Designing a minibinder for a bacterial IstB-like ATP-binding domain-containing protein

This site poses a problem of mixed chemistry. The target, a bacterial IstB-like ATP-binding domain-containing protein, presents a largely helical surface where nonpolar side chains lie among charged ones. A binder must cover the former without stranding the latter away from water.

Target sequence: MNNYVKFLNNLKELGLNNIKNNIDTYLNLMSSGEKNIIDALYELSNLEIKAKQEKAMLACVKVANFPFLKEIDEFDFDFQPSVNKQQILDLKS

Starting binder, 66 residues: SREELKKEFIKLFRQNQELLKEIQKAVDKIVESGGGSPEEIKELIDLIIKDQQVDNKFDEVVEALQ

Co-folded model of the target and the binder:
């Protein structure tokens, strides 16, 4: 098994499925010289961070017995552009 | 109890959000240094592993609350 396949398996086991699903696109961009490795890693890591933040906010929606939503209101939402505070508050009503 | 599960949900939610902030800081360090030292890369990997463990516990608590 070559290192590429081993790497994909590691991404899956680490729960980094957004990197796993997009890595080929970024490998092609790096190989063509259109993107350097640091920019590719930054963009791939952002995909994972945003996905994990969205998952956490959707879990709040799923378990929306809103007694703990006040504590979440004190949290910084700057890193959650795809799920917003208003969507969570709308489910509270 | 359901109240204990709600407390655990909030705790794990906060832990996950703090870990994601630490992961972003670790990535920022690597970007600023132009590729990262072995120490910086190890720190990032350790944070990713820890975050996955928290995510696993969070998923269990979410399932139990449904």
């Amino acid at each position: 098994m070559n290192n590429y396949v081993k790497f994909l398996n590691n991404l899956k086991e680490l729960g980094l499925n957004n990197i796993k699903n997009n890595i080929d696109t970024y490998l092609n961009l790096m190989s063509s010289g259109e993107k350097n490795i640091i920019d590719a890693l930054y963009e791939l890591s952002n995909l994972e961070i945003k996905a994990k933040q969205e998952k956490a906010m959707l879990a709040c929606v799923k378990v929306a017995n809103f007694p703990f939503l006040k504590e979440i209101d004190e949290f910084d939402f700057d890193f959650q552009p795809s799920v917003n505070k208003q969507q969570i508050l709308d489910l509270k009503s | 109890s359901r109240e204990e599960l709600k407390k655990e949900f909030i705790k794990l939610f906060r832990q996950n959000q703090e870990l994601l902030k630490e992961i972003q800081k670790a990535v920022d360090k690597i970007v600023e240094s132009g590729g990262g030292s072995p120490e910086e890369i190890k720190e990032l990997i350790d944070l990713i592993i820890k975050d996955q463990q928290v995510d696993n516990k969070f998923d269990e608590v979410v399932e139990a609350l449904q």

All structures and binding outcomes here come from computation, and none has been measured. Each candidate changes the parent sequence, meaning the best binder so far. Residues in three-letter form belong to the target unless marked as the binder's.

Candidate 1 changes arginine 14 to asparagine, glutamine 17 to methionine and aspartate 51 to glutamine. The old residues respectively graze target Glu71, rest on Phe75 and form a salt bridge with Lys52. What happens?

Result: Predicted affinity increases, and this becomes the parent sequence. The asparagine hydrogen-bonds to the backbone of Glu74 and Asp76, the methionine meets Gln53 and Phe79, and the glutamine hydrogen-bonds to Lys52. Binder Phe9 and Ile10 also reach target Phe75. A closer fit in this region may explain the shared gain.

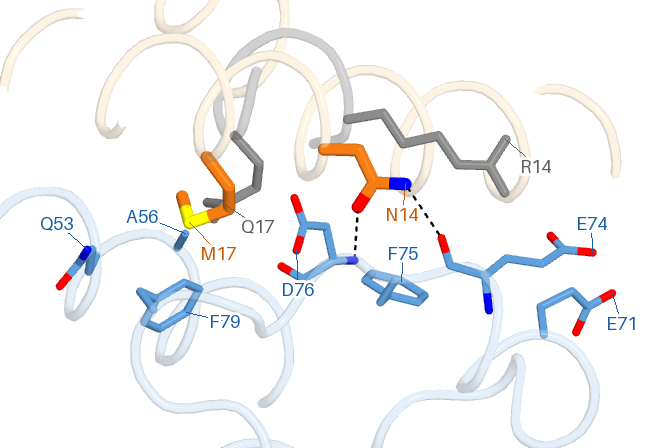
Arginine 14 to asparagine and glutamine 17 to methionine, with old side chains gray, new ones orange, and target residues including Glu74, Asp76 and Phe79 blue. Each close-up shows one of several predicted models, with close polar atoms joined by dashes; the text counts only contacts that most of the models share.

What follows from changing lysine 6 to glutamate and aspartate 55 to glutamate? The lysine lies against target Phe68, and the aspartate pairs with Lys55.

Result: The predicted effect is positive, and both changes are kept. Position 6 still touches Phe68, the salt bridge moves to Lys52, and binder Gln24 gains a hydrogen bond to target Asn46. Glutamate's longer reach at 55 may help, although neither change is tested alone.

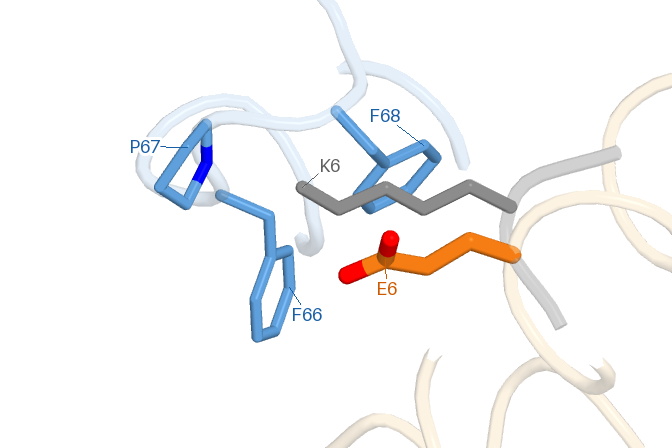
Lysine 6 to glutamate, near target Phe66, Pro67 and Phe68.

Binder Phe13 nestles among target Ala56, Cys60, Phe75 and Phe77, while binder Lys21 pairs with target Asp76 and Asp78 and touches Phe79. How do phenylalanine 13 to aspartate and lysine 21 to methionine fare?

Result: The candidate is far less likely to bind, by the model. The aspartate only brushes Ala56 and Cys60, and the methionine keeps Phe79 without the salt bridges. Replacing a ring with a charge in a nonpolar pocket is probably costly.

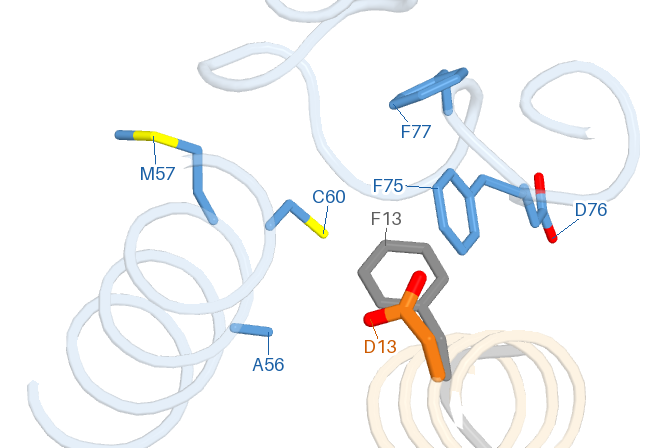
Phenylalanine 13 to aspartate, with target Ala56, Cys60, Phe75 and Phe77.

Candidate 4 changes phenylalanine 13 to tyrosine, glutamate 55 to aspartate and leucine 65 to alanine. These positions contact that pocket, target Lys52 and Val63, respectively. What does the model predict?

Result: Predicted affinity decreases sharply. The tyrosine misses Phe77, the aspartate pairs with Lys55 instead, and the alanine scarcely reaches Val63. The pocket may accommodate a hydroxyl poorly, but any of these changes could contribute.

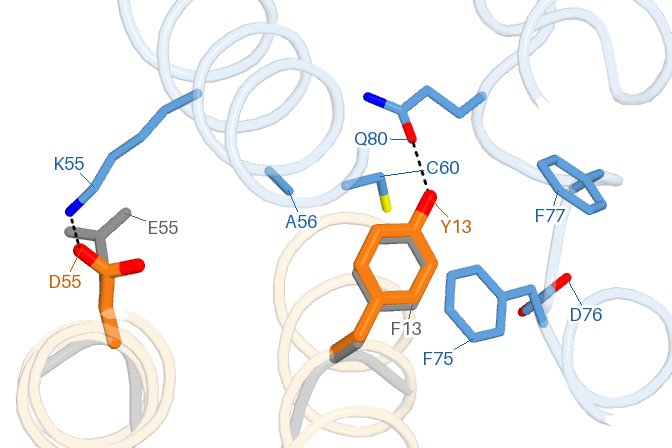
Phenylalanine 13 to tyrosine and glutamate 55 to aspartate, with target Lys55, Cys60, Phe75 and Phe77.

What about leucine 20 to aspartate with lysine 21 to methionine? The leucine lies along target Lys52 and Gln53, and the lysine engages Asp76, Asp78 and Phe79.

Result: The predicted effect is strongly negative, and the model cannot place the binder reliably. Leucine may be covering the carbon stems of its polar neighbours, a job that aspartate does poorly.

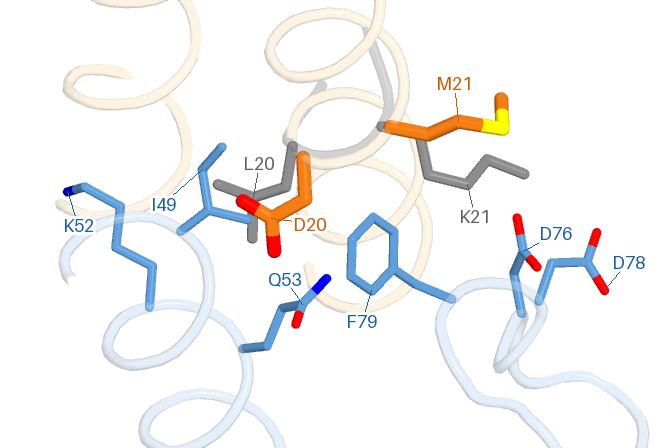
Leucine 20 to aspartate and lysine 21 to methionine, overlaid on the parent pose near target Lys52, Gln53, Asp76 and Asp78.

Candidate 6 changes phenylalanine 13 to valine in the pocket, and isoleucine 48 to leucine where it touches target Leu14 and Leu16. How does it compare?

Result: By the model, it is much less likely to bind. The valine just grazes Cys60, the leucine retains only Leu16, and hydrogen bonds to Glu74 and Asn46 disappear. Valine is nonpolar but probably too small for the pocket.

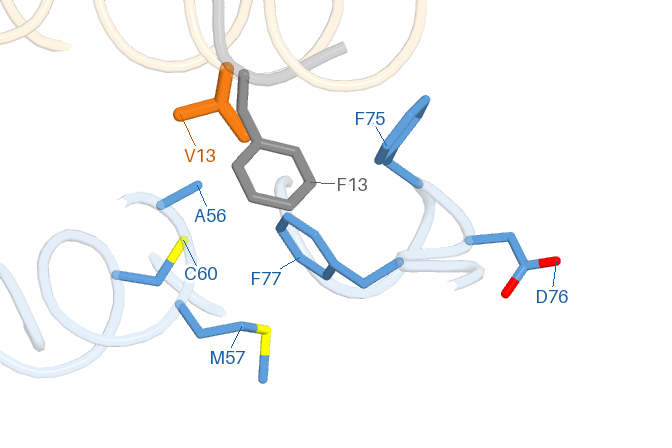
Phenylalanine 13 to valine, with target Ala56, Cys60, Phe75 and Phe77.

What if the same pocket change, phenylalanine 13 to valine, accompanies isoleucine 23 to lysine? That isoleucine rests on target Ile49.

Result: Predicted affinity decreases greatly, and no dependable pose emerges. A charge beside Ile49 may compound an underfilled pocket.

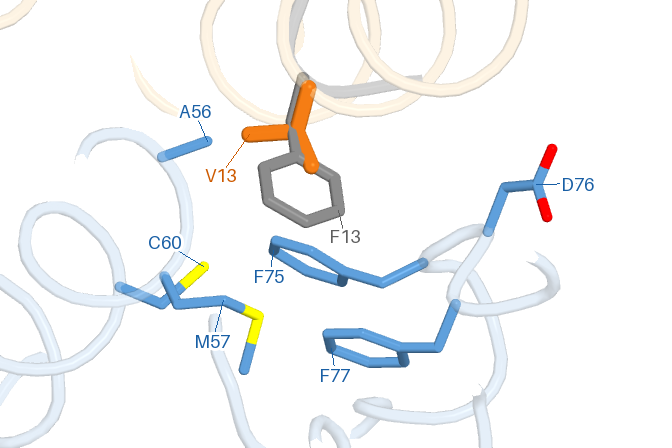
Phenylalanine 13 to valine, overlaid on the parent pose near target Cys60, Phe75 and Phe77.

Binder Phe9 touches target Ala59, Cys60, Val63, Phe68 and Phe75, and binder Asn14 bonds to the target backbone at Glu74 and Asp76. What do phenylalanine 9 to asparagine and asparagine 14 to serine do?

Result: Predicted affinity is about unchanged, so the parent sequence stays. The pose shifts and contacts with Phe75 are lost, but the new asparagine hydrogen-bonds to Asn65 and binder Arg2 to the backbone of target Val63. These bonds may offset the losses.

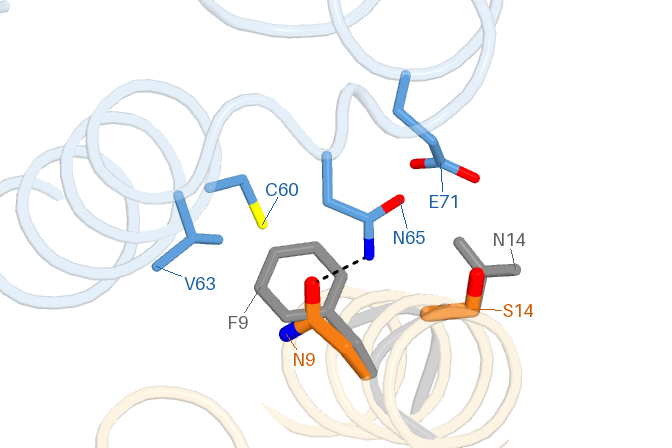
Phenylalanine 9 to asparagine and asparagine 14 to serine, with the old binder overlaid on the new pose near target Val63, Asn65 and Glu71.

Candidate 9 changes phenylalanine 9 to alanine and glutamine 52 to glycine. The ring covers the patch around target Val63 and Phe68, and the glutamine touches Leu14. What is the effect?

Result: The predicted effect is negative. Alanine hardly reaches Phe68, and glycine only skims Leu14. The lost packing apparently goes uncompensated here, and glycine may also loosen its helix.

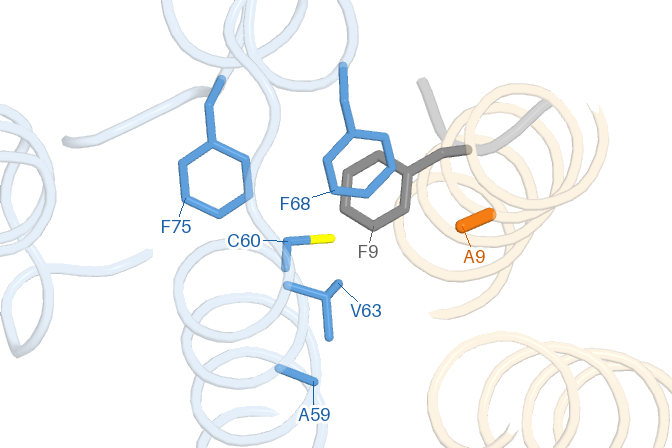
Phenylalanine 9 to alanine, with target Val63, Phe68 and Phe75.

How do isoleucine 10 to valine, isoleucine 23 to methionine and glutamate 55 to aspartate fare together? The first position touches target Glu74 and Phe75, the second Ile49, and the third Lys52.

Result: The model finds this candidate less likely to bind. Valine makes no lasting contact, methionine keeps Ile49, and aspartate switches to Lys55. The shorter side chains at 10 and 55 are plausible causes.

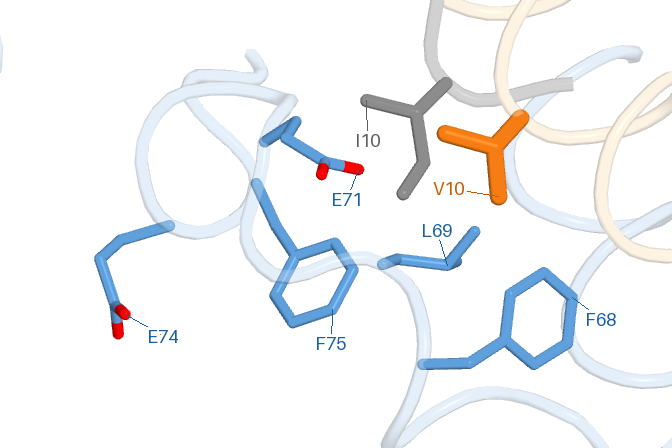
Isoleucine 10 to valine, near target Glu71, Glu74 and Phe75.

Binder Lys25 has no regular partner, and binder Gln52 touches target Leu14. What comes of lysine 25 to glutamine and glutamine 52 to lysine?

Result: The predicted effect is roughly neutral, and neither change is kept. Position 25 stays free, while the new lysine lies against Leu14 and Gly15, its long stem presumably standing in for glutamine's.

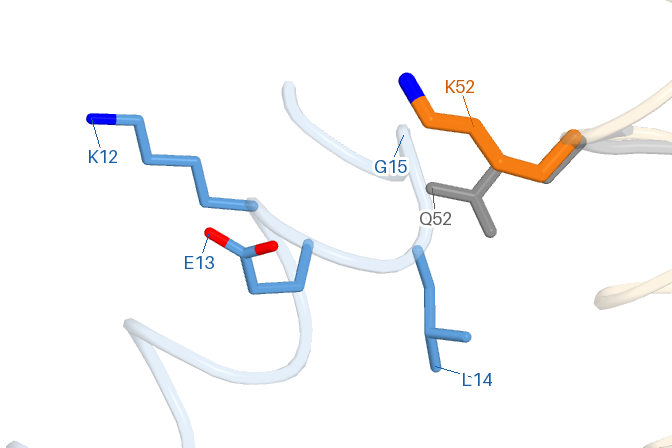
Glutamine 52 to lysine, near target Leu14 and Gly15.

Candidate 12 changes glutamate 6 to lysine and glutamine 24 to valine. The glutamate touches target Phe68, while the glutamine bonds to Asn46 and contacts Ile49 and Phe79. Which way does the prediction go?

Result: Predicted affinity decreases. The lysine touches Pro67 and Phe68, and the valine keeps Ile49 and Phe79 but cannot hydrogen-bond to Asn46. That missing bond may explain part of the decline.

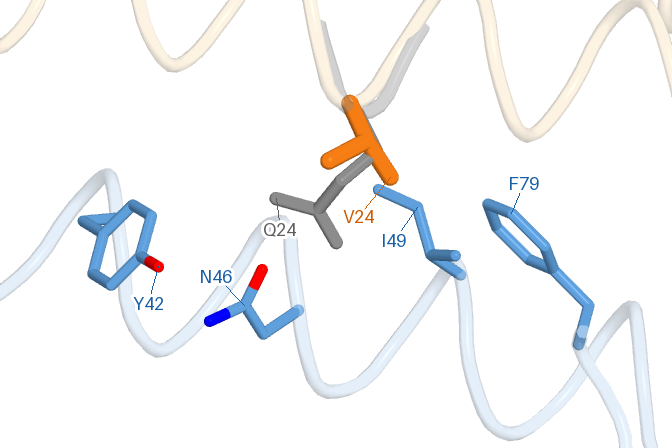
Glutamine 24 to valine, with target Asn46, Ile49 and Phe79.

What happens with lysine 21 to asparagine and isoleucine 49 to lysine? The old lysine pairs with target Asp76 and Asp78 and touches Phe79, while the isoleucine grazes Leu14.

Result: The candidate is more likely to bind, by the model, and becomes the parent sequence. Asparagine keeps Phe79, and the new lysine settles against Leu14. The salt bridges vanish, so the contacts do not readily explain the gain; perhaps exposed charge pairs contribute little.

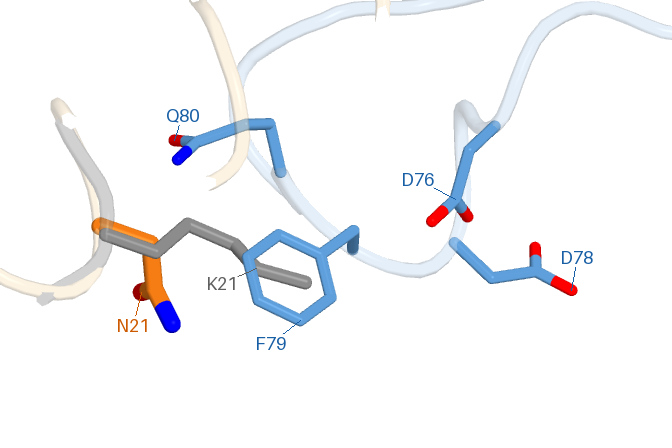
Lysine 21 to asparagine, near target Asp76, Asp78 and Phe79.

Candidate 14 changes isoleucine 45 to leucine and glutamine 53 to lysine, where neither old residue consistently touches the target. What follows?

Result: Predicted affinity stays about level, and the parent sequence stands. The new residues also lack stable contacts, which probably explains it.

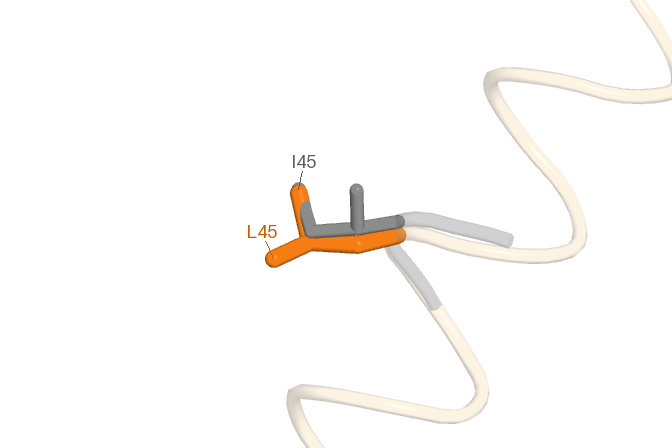
Isoleucine 45 to leucine, with no target residue near enough to draw.

Binder Ile23 rests on target Ile49, and binder Leu65 on target Val63. How do isoleucine 23 to arginine and leucine 65 to phenylalanine fare?

Result: The predicted effect is strongly negative, with no trustworthy pose. Charge may again suit position 23 poorly, though the larger ring at 65 could also interfere.

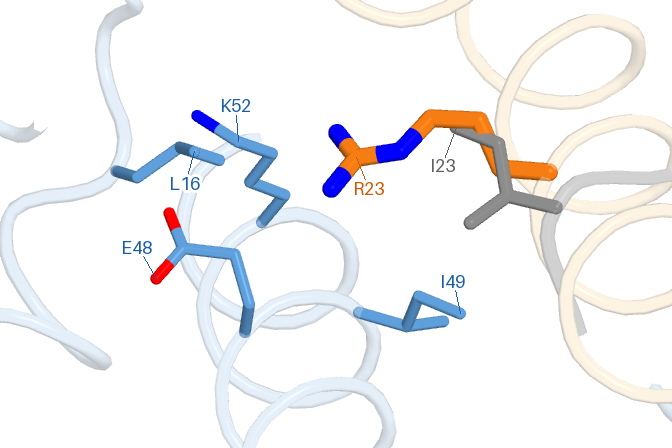
Isoleucine 23 to arginine, near target Leu16, Ile49 and Lys52.

What do isoleucine 41 to tryptophan and isoleucine 45 to leucine do? Neither isoleucine has a persistent target contact.

Result: By the model, binding is about as likely as before, and the changes are dropped. Tryptophan reaches target Leu41 and leucine reaches Leu14, so the contacts leave the lack of gain unexplained.

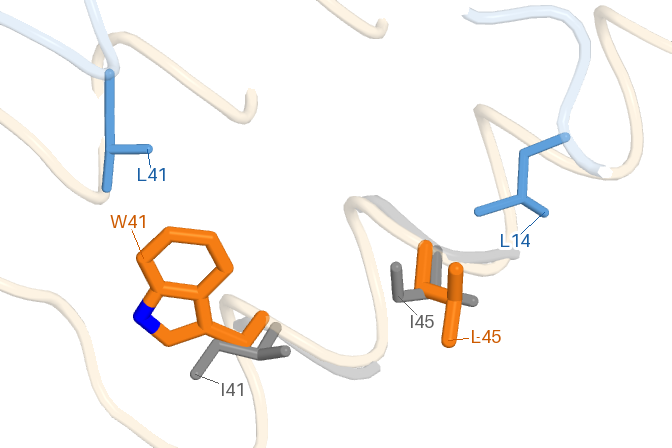
Isoleucine 41 to tryptophan and isoleucine 45 to leucine, with target Leu14 and Leu41.

Candidate 17 changes asparagine 14 to leucine and glutamate 55 to tyrosine. The asparagine bonds to the backbone of target Glu74 and Asp76, and the glutamate pairs with Lys52. What is predicted?

Result: Predicted affinity decreases steeply, and the binder's placement is uncertain. Leucine cannot make those hydrogen bonds, nor tyrosine that salt bridge. Since serine at 14 is tolerated in a shifted pose, added bulk or the double loss may be responsible.

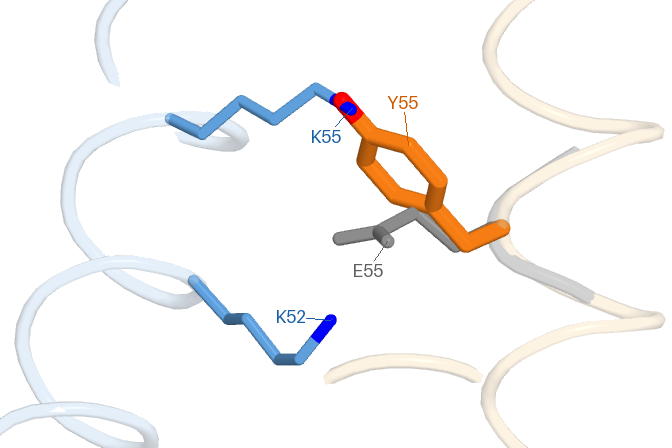
Glutamate 55 to tyrosine, overlaid on the parent pose near target Lys52 and Lys55.

The best design is candidate 13, which carries forward the changes from candidates 1 and 2 and adds binder Asn21 and Lys49. Its modelled interface is confident, and its predicted affinity is far above that of the start.

Final sequence: SREELEKEFIKLFNQNMELLNEIQKAVDKIVESGGGSPEEIKELIDLIKKQQQVENKFDEVVEALQ

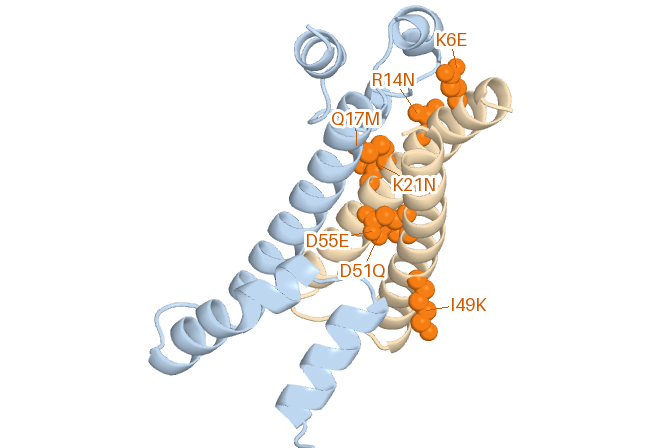
The final complex, with the target pale blue, the binder pale orange and side chains that differ from the start as orange spheres.

The predictions favor a nonpolar binder face built around phenylalanine 13, which fills the pocket of target Ala56, Cys60, Phe75 and Phe77. Phenylalanine 9, isoleucine 10, methionine 17, leucine 20 and isoleucine 23 extend that face, with nonpolar support from binder positions 27, 31, 48, 58, 62 and 65.

Around it, they favor polar binder side chains of suitable reach: asparagine 14 for the target backbone, glutamine 24 for Asn46, and glutamine 51 and glutamate 55 for Lys52. Salt bridges from position 21 appear dispensable, and positions 25, 41, 45 and 53 tolerate the changes tried. Because every candidate combines changes, these assignments remain inferences. The predictions argue most clearly against shrinking the ring at 13, adding a hydroxyl to it, or placing a charge at 13, 20 or 23.